# Designing a minibinder against the thioredoxin-like protein YdfQ

The target was YdfQ, a thioredoxin-like protein from Fusobacteriaceae, possibly represented here by a single domain.

Target sequence: MELKEVKKGKFSFVYISRDDCSVCHVLLPKLKKLSERYPKADFIGIDLEVVPQAAGEFSVFSIPALIVYSEGKELYRGARFFNMGELEGKLDRYYSAIFD

The site comprised a helical stretch (P52, Q53, A55, G56), the strand residue R18, and loops carrying L48 to V50, V60 to I63, R80 and F81. The binder was a helical protein of 94 residues that initially had no reliably modelled position on the target.

Starting binder: GKKKKEELLRRFLEAVQEVNEMLDRYMETGDFSGFDAEGQRRLFRQRSKVNDLASEIEELGDEELQEIVDEEEEKLNQRFRRLYKEKREAKRRQ

Structure prediction before any mutation:
């Protein structure tokens, strides 16, 4: 899948990380569990050691990063530190607006 | 202590300087021929060292140090944002 196609889905989580990032490893299962609340969403993980050009494609300069897209539009962007409650509230609104 | 705070800040500023020197190589000339996959990995890995040191400094809870770190990180973020824009513009000119 080409990187730009990741943005085109109806509701996509794009998680940008690196394998040697311990914070990224701790955060990943929490975000995956959160994403299960949104059954029509896709979850795409990108490892910058494997695909370094993703940093430019998604304008990422720190990790871990989470970007949420719907049909090419960026709805959310966060990096390093995440307030899970605040994120969940935003995701609930976005998801309801798209699928309700 | 005081010596630990001074050492962490020194290491942080040195890491920031190294990232800026890497950015200068591309942004001062507009030449992205060396910005291949390995170059991008190297740049982002160096940026990550800055992030790690910033996190260590944040754990100290020192408000004055945190202000310095926040300012330096914002300047780097702006430079990275400009780098990506200029890379895109340089490709369009070819």
């Amino acid at each position: 899948m080409e990187l730009k196609e990741v943005k085109k889905g109806k509701f996509s989580f794009v998680y940008i990380s690196r394998d040697d990032c311990s914070v990224c490893h701790v955060l990943l299962p929490k975000l995956k569990k959160l994403s299960e609340r949104y059954p029509k969403a896709d979850f795409i993980g990108i490892d910058l050691e494997v695909v370094p050009q993703a940093a430019g494609e998604f304008s990422v300069f720190s990790i871990p990063a989470l970007i949420v897209y719907s049909e090419g539009k960026e709805l959310y962007r966060g990096a390093r530190f995440f307030n899970m409650g605040e994120l969940e509230g935003k995701l609930d609104r976005y998801y309801s607006a798209i699928f309700d | 202590g005081k010596k630990k705070k001074e050492e962490l800040l020194r290491r942080f500023l040195e890491a920031v300087q190294e990232v800026n020197e890497m950015l200068d190589r591309y942004m001062e000339t507009g030449d992205f021929s060396g910005f291949d996959a390995e170059g991008q990995r190297r740049l982002f890995r160096q940026r990550s060292k800055v992030n790690d040191l910033a996190s260590e400094i944040e754990e100290l809870g020192d408000e004055e140090l945190q202000e310095i770190v926040d300012e330096e990180e914002e300047k780097l973020n702006q430079r990275f944002r400009r780098l990506y824009k200029e890379k895109r513009e340089a490709k369009r000119r070819q």

All structures and binding changes came from a model's predictions for each variant, and none was measured. Mutations always refer to the binder, and each design was built on, and compared with, the best design so far.

## E73K

E73K, in helix 3, lowered predicted affinity. Neither the acidic nor the basic version docked convincingly, so contacts could not explain the loss.

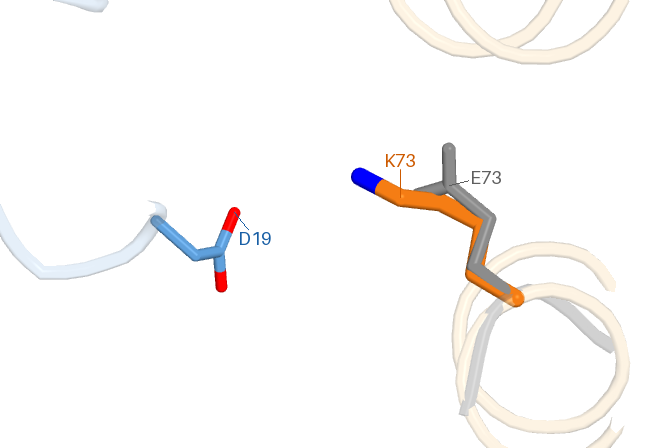
E73K near target D19, with the old binder laid onto the new pose; close-ups show old side chains in gray, new ones in orange and target residues in blue. Each close-up shows one of several predicted models, with close polar atoms joined by dashes; the text follows the consensus of the predictions, so the two can differ.

## E73Y

Predicted affinity fell with E73Y. An aromatic ring in place of the charge left the binder without a dependable placement.

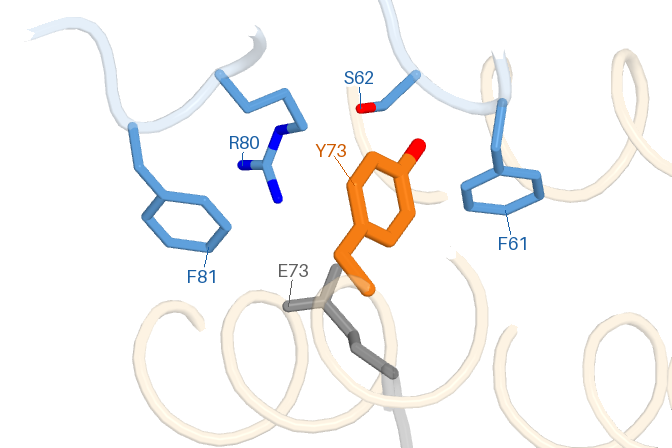
E73Y with target F61, S62, R80 and F81.

## R45Y

R45Y, in helix 2, gave a predicted loss. It removed a positive charge, but with both poses uncertain, no particular interaction could be blamed.

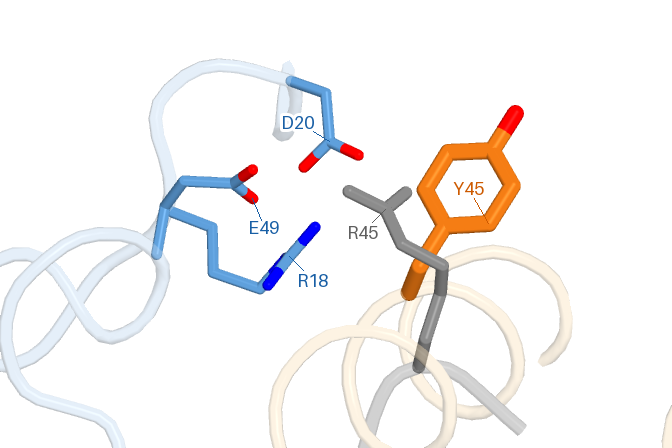
R45Y with target R18, D20 and E49.

## Q40A

With Q40A, predicted affinity dropped. Trimming this polar side chain on helix 2 left the docking unresolved.

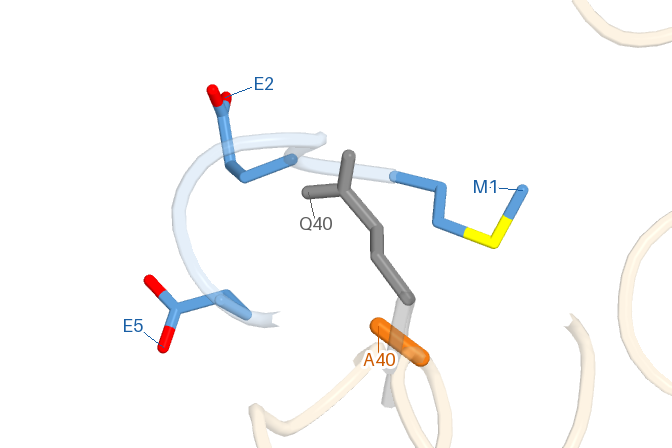
Q40A near target M1, E2 and E5, with the old binder laid onto the new pose.

## E58T

E58T left predicted affinity essentially unchanged. The shorter, neutral threonine on helix 2 made no lasting contact with the target, and the mutation was not kept.

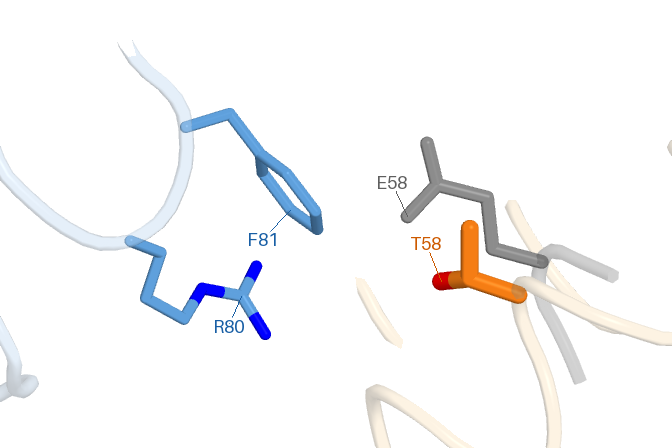
E58T with target R80 and F81.

## A54D

Predicted affinity held about level with A54D. The new aspartate on helix 2 formed a salt bridge with target R80, but that pairing brought no clear benefit, and the mutation was set aside.

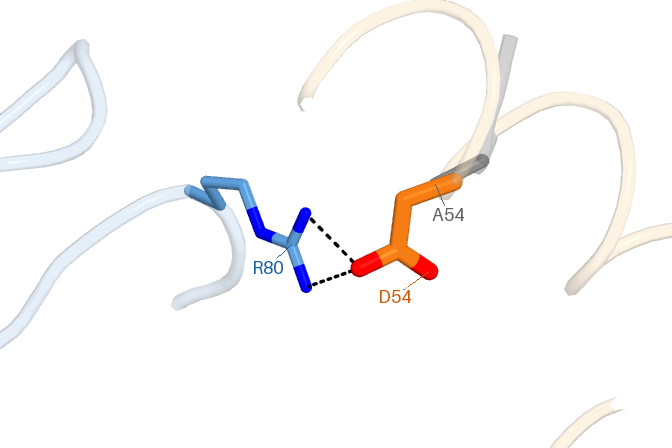
A54D with target R80.

## S48Y, A54Q and Y84H

Together, S48Y, A54Q and Y84H produced a predicted loss. Two side chains on helix 2 grew and a ring on helix 3 shrank, with no trustworthy pose to show which mattered.

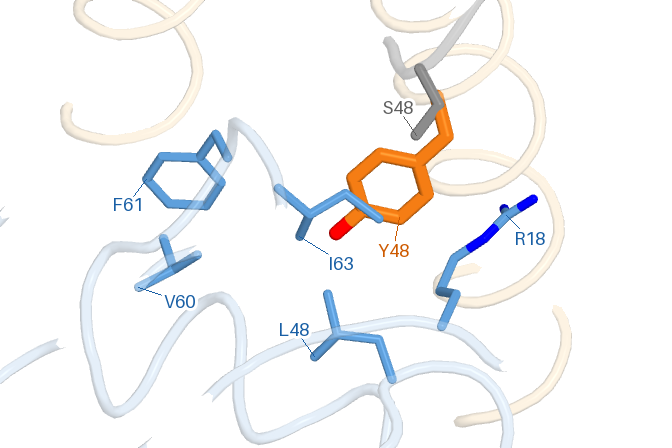
S48Y with target R18, L48, V60, F61 and I63.

## R47M, A54V and E73I

R47M, A54V and E73I reduced predicted affinity. Adding hydrophobic side chains to helices 2 and 3 did not settle the binder on the target. The starting sequence remained the best design so far.

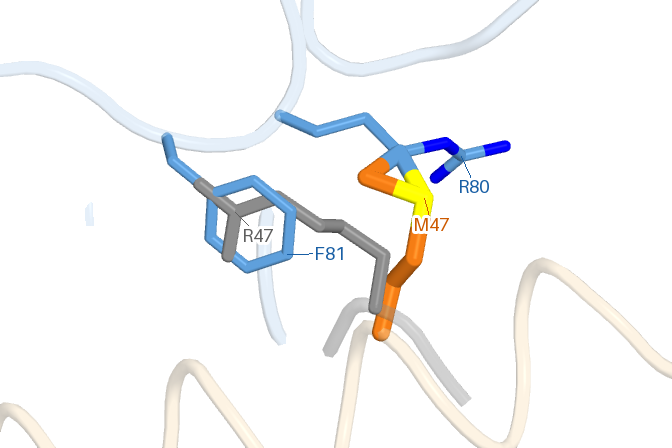
R47M near target R80 and F81, with the old binder laid onto the new pose.

## K2E, F44L and A54M

Predicted affinity rose with K2E, F44L and A54M. The binder now took a defined position, with helix 2 against the site. Its L44 packed against target P52 and A55, small nonpolar residues well suited to a leucine. Its M54 lay against target R80, whose side chain offers hydrocarbon surface as well as charge. Binder E2, in helix 1, made no consistent contact.

The new packing plausibly helped, although no mutation was tested alone. All three were carried forward.

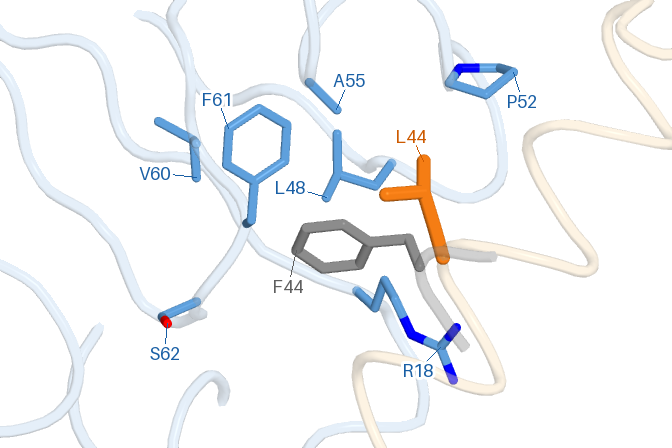
F44L with target R18, L48, P52, A55, V60, F61 and S62.

## R41Y, R45F and S48G

R41Y, R45F and S48G caused a large predicted loss, and the pose became unreliable. All three sat on helix 2. Binder R41 had hydrogen-bonded to the backbone of target E49 and packed against E49 and P52. Binder R45 had formed a salt bridge with E49, despite lying near the like charge of target R18, while binder S48 had only grazed target R18 and I63.

Aromatic rings could not reproduce the arginines' charge, and glycine tends to weaken helices, so either effect may have contributed.

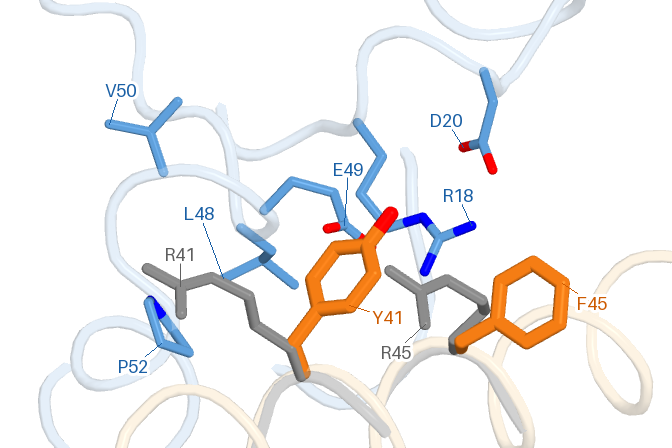
R41Y and R45F laid onto the earlier pose, with target R18, D20, L48, E49, V50 and P52.

## A37L, M54V and Y84D

Predicted affinity fell sharply with A37L, M54V and Y84D. Previously, binder A37 on helix 2 had brushed target P52 and Q53, M54 had rested on target R80, and Y84 on helix 3 had covered target G56 and F61. Afterwards the docking was uncertain.

Valine has less reach than methionine, and aspartate is a poor substitute for a ring on nonpolar surface. Both were plausible causes, as was crowding by leucine.

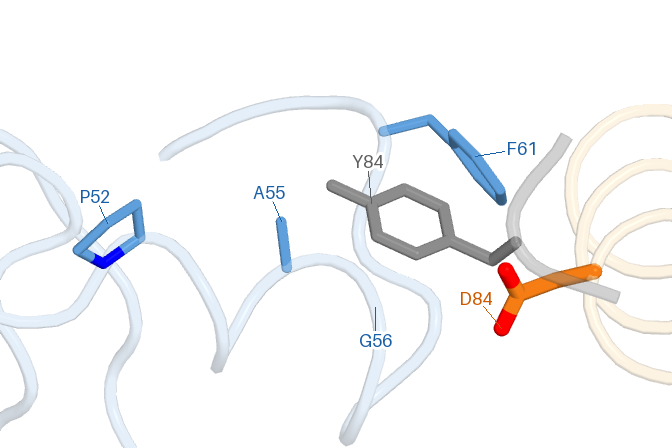
Y84D with target P52, A55, G56 and F61.

## R45N, F80M and Y84I

A steep predicted loss followed R45N, F80M and Y84I, with no dependable pose remaining. Binder F80 and Y84, a turn apart on helix 3, had both packed against target F61. Their replacements were hydrophobic but lacked flat rings, while asparagine could not maintain binder R45's salt bridge with target E49. The effects of ring shape and charge could not be separated.

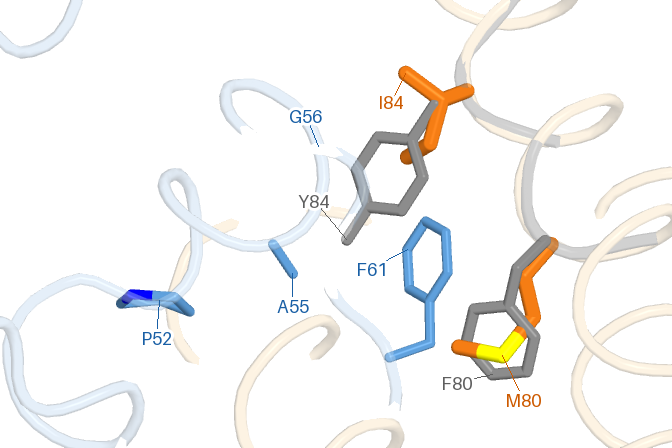
Y84I and F80M laid onto the earlier pose, with target P52, A55, G56 and F61.

## A37Q, R41N and N77Y

With A37Q, R41N and N77Y, predicted affinity dropped heavily, and the binder lost its defined placement. Asparagine was probably too short to replace binder R41 against target E49 and P52. Binder A37 had only skimmed target P52 and Q53, as had N77, on helix 3, at target F61 and S62. Larger residues there may also have fitted poorly.

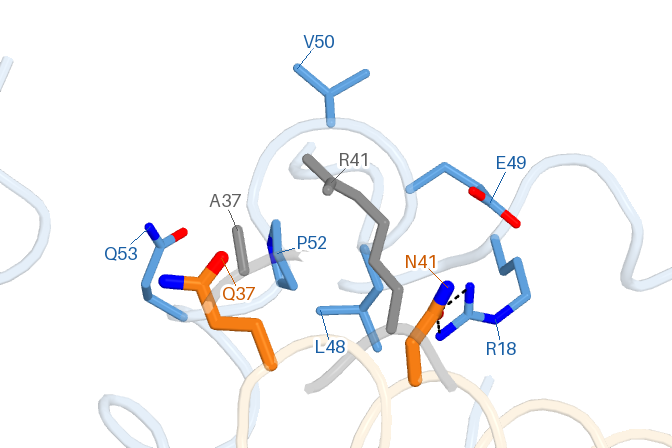
R41N and A37Q with target R18, L48, E49, V50, P52 and Q53.

## N51D

N51D brought a large predicted gain. On helix 2, the asparagine had hydrogen-bonded to target S62 and the backbone of target F61. Aspartate gave up the F61 bond, kept the bonding and packing with S62, and made a hydrogen bond through its own backbone to target R80. Elsewhere, binder S55 gained a hydrogen bond to R80, while binder E73 lost one to S62.

The two side chains are nearly the same size, so a negative charge probably suited a site bearing R18 and R80, although D51 itself formed no salt bridge. This became the best design so far.

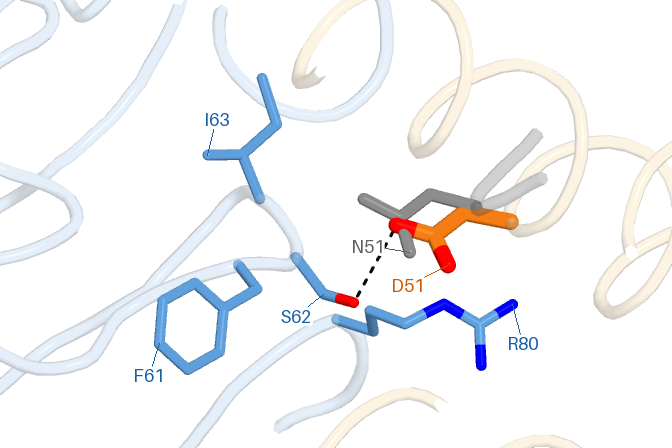
N51D with target F61, S62, I63 and R80.

## L44P, D51E and N77Y

Combining L44P, D51E and N77Y lowered predicted affinity severely and left the docking unresolved. Proline removed the leucine's packing on target P52 and A55 and probably distorted helix 2. Glutamate kept the charge at binder position 51, but its extra length may have upset the bond to target S62. Tyrosine added bulk where binder N77 had scarcely reached target F61. No single cause was isolated.

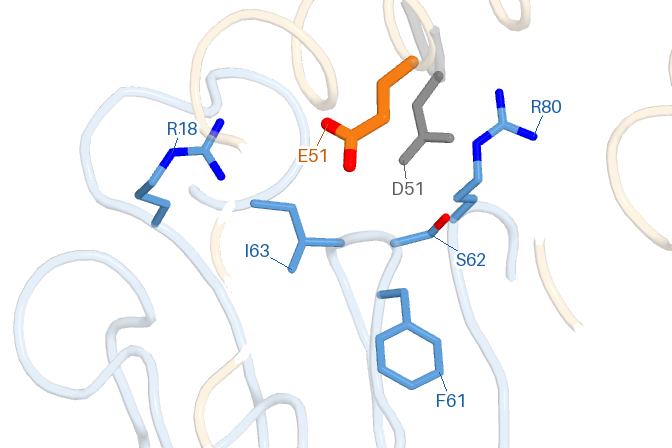
D51E laid onto the earlier pose, with target R18, F61, S62, I63 and R80.

## S55H

S55H made no appreciable difference to predicted affinity. On helix 2, it exchanged serine's hydrogen bond to target R80 for packing against target V23, R80 and F81. Binder R45 gained packing on target R18, and binder R47 and D51 bonded to the backbones of target F61 and I63, respectively.

However, D51 lost its bonds to target S62 and R80, and binder E58 lost its salt bridge to R80. These changes appeared to cancel, and serine was retained.

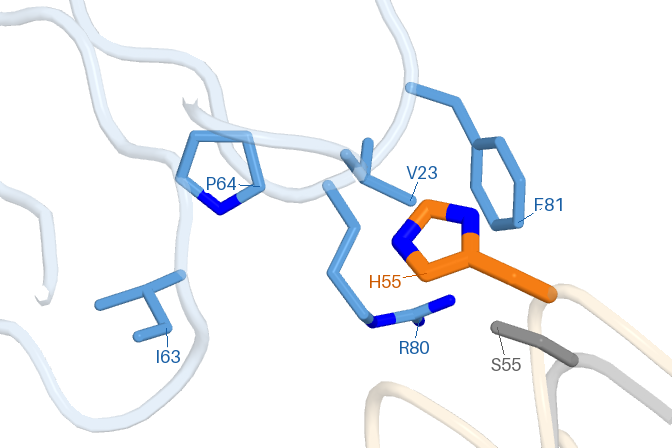
S55H with target V23, I63, P64, R80 and F81.

## L9M

Predicted affinity rose with L9M, and the mutation was kept. Neither leucine nor methionine at this helix 1 position made a persistent target contact, so the contacts did not explain the gain. An indirect effect on the binder's own packing was possible.

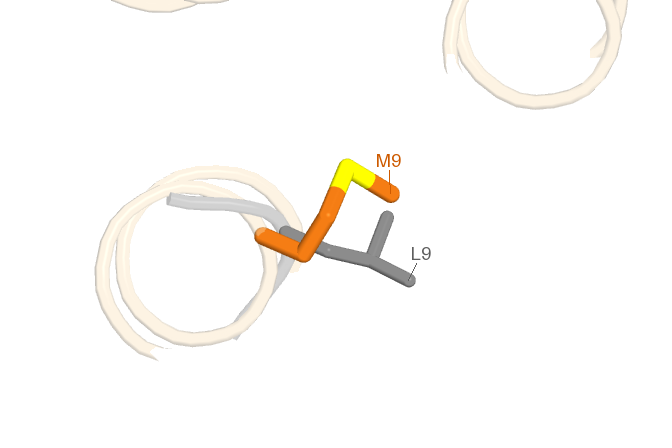
L9M, with no target residue close enough to be drawn.

## The final design and what YdfQ wants from a binder

The best design overall carried K2E, L9M, F44L, N51D and A54M. Its predicted affinity was far above that of the start, and its interface was modelled with confidence.

Final binder: GEKKKEELMRRFLEAVQEVNEMLDRYMETGDFSGFDAEGQRRLLRQRSKVDDLMSEIEELGDEELQEIVDEEEEKLNQRFRRLYKEKREAKRRQ

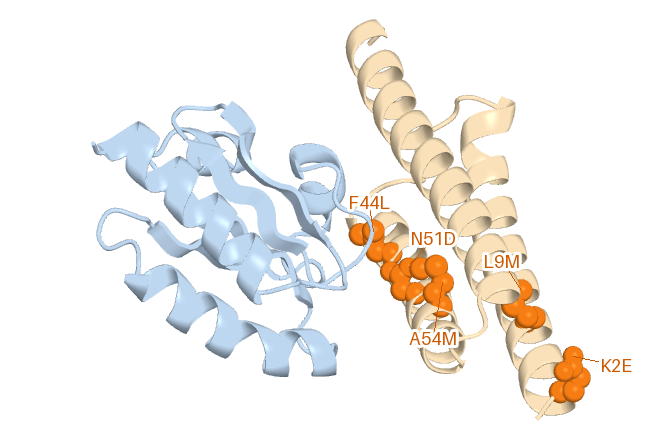
The final complex, with the target in pale blue, the binder in pale orange and side chains that differ from the start as orange spheres.

The predictions favored a short acidic residue at binder position 51, hydrogen-bonded to target S62; this was the strongest gain traced to a single mutation. Around it, binder R47 bonded to S62 and binder S48 to target R18. Target R80 was met by hydrogen bonds from binder S55 and the D51 backbone, salt bridges from binder E58 and E73, and packing from binder M54. E58 also lay against target F81.

Elsewhere, the favored design placed long, basic side chains at binder positions 41 and 45 beside target E49, and leucine at 44 against target A55. Aromatic residues at binder positions 80 and 84, together with binder R81, covered target F61. Support for these preferences came mostly from modelled contacts and combined mutations.

On that evidence, the predictions argued against removing the arginines facing target E49 or the rings over target F61, putting proline or glycine in helix 2, and enlarging binder residues 37 and 77. New contacts were not sufficient in themselves: neither a salt bridge at binder position 54 nor broader packing at 55 raised predicted affinity.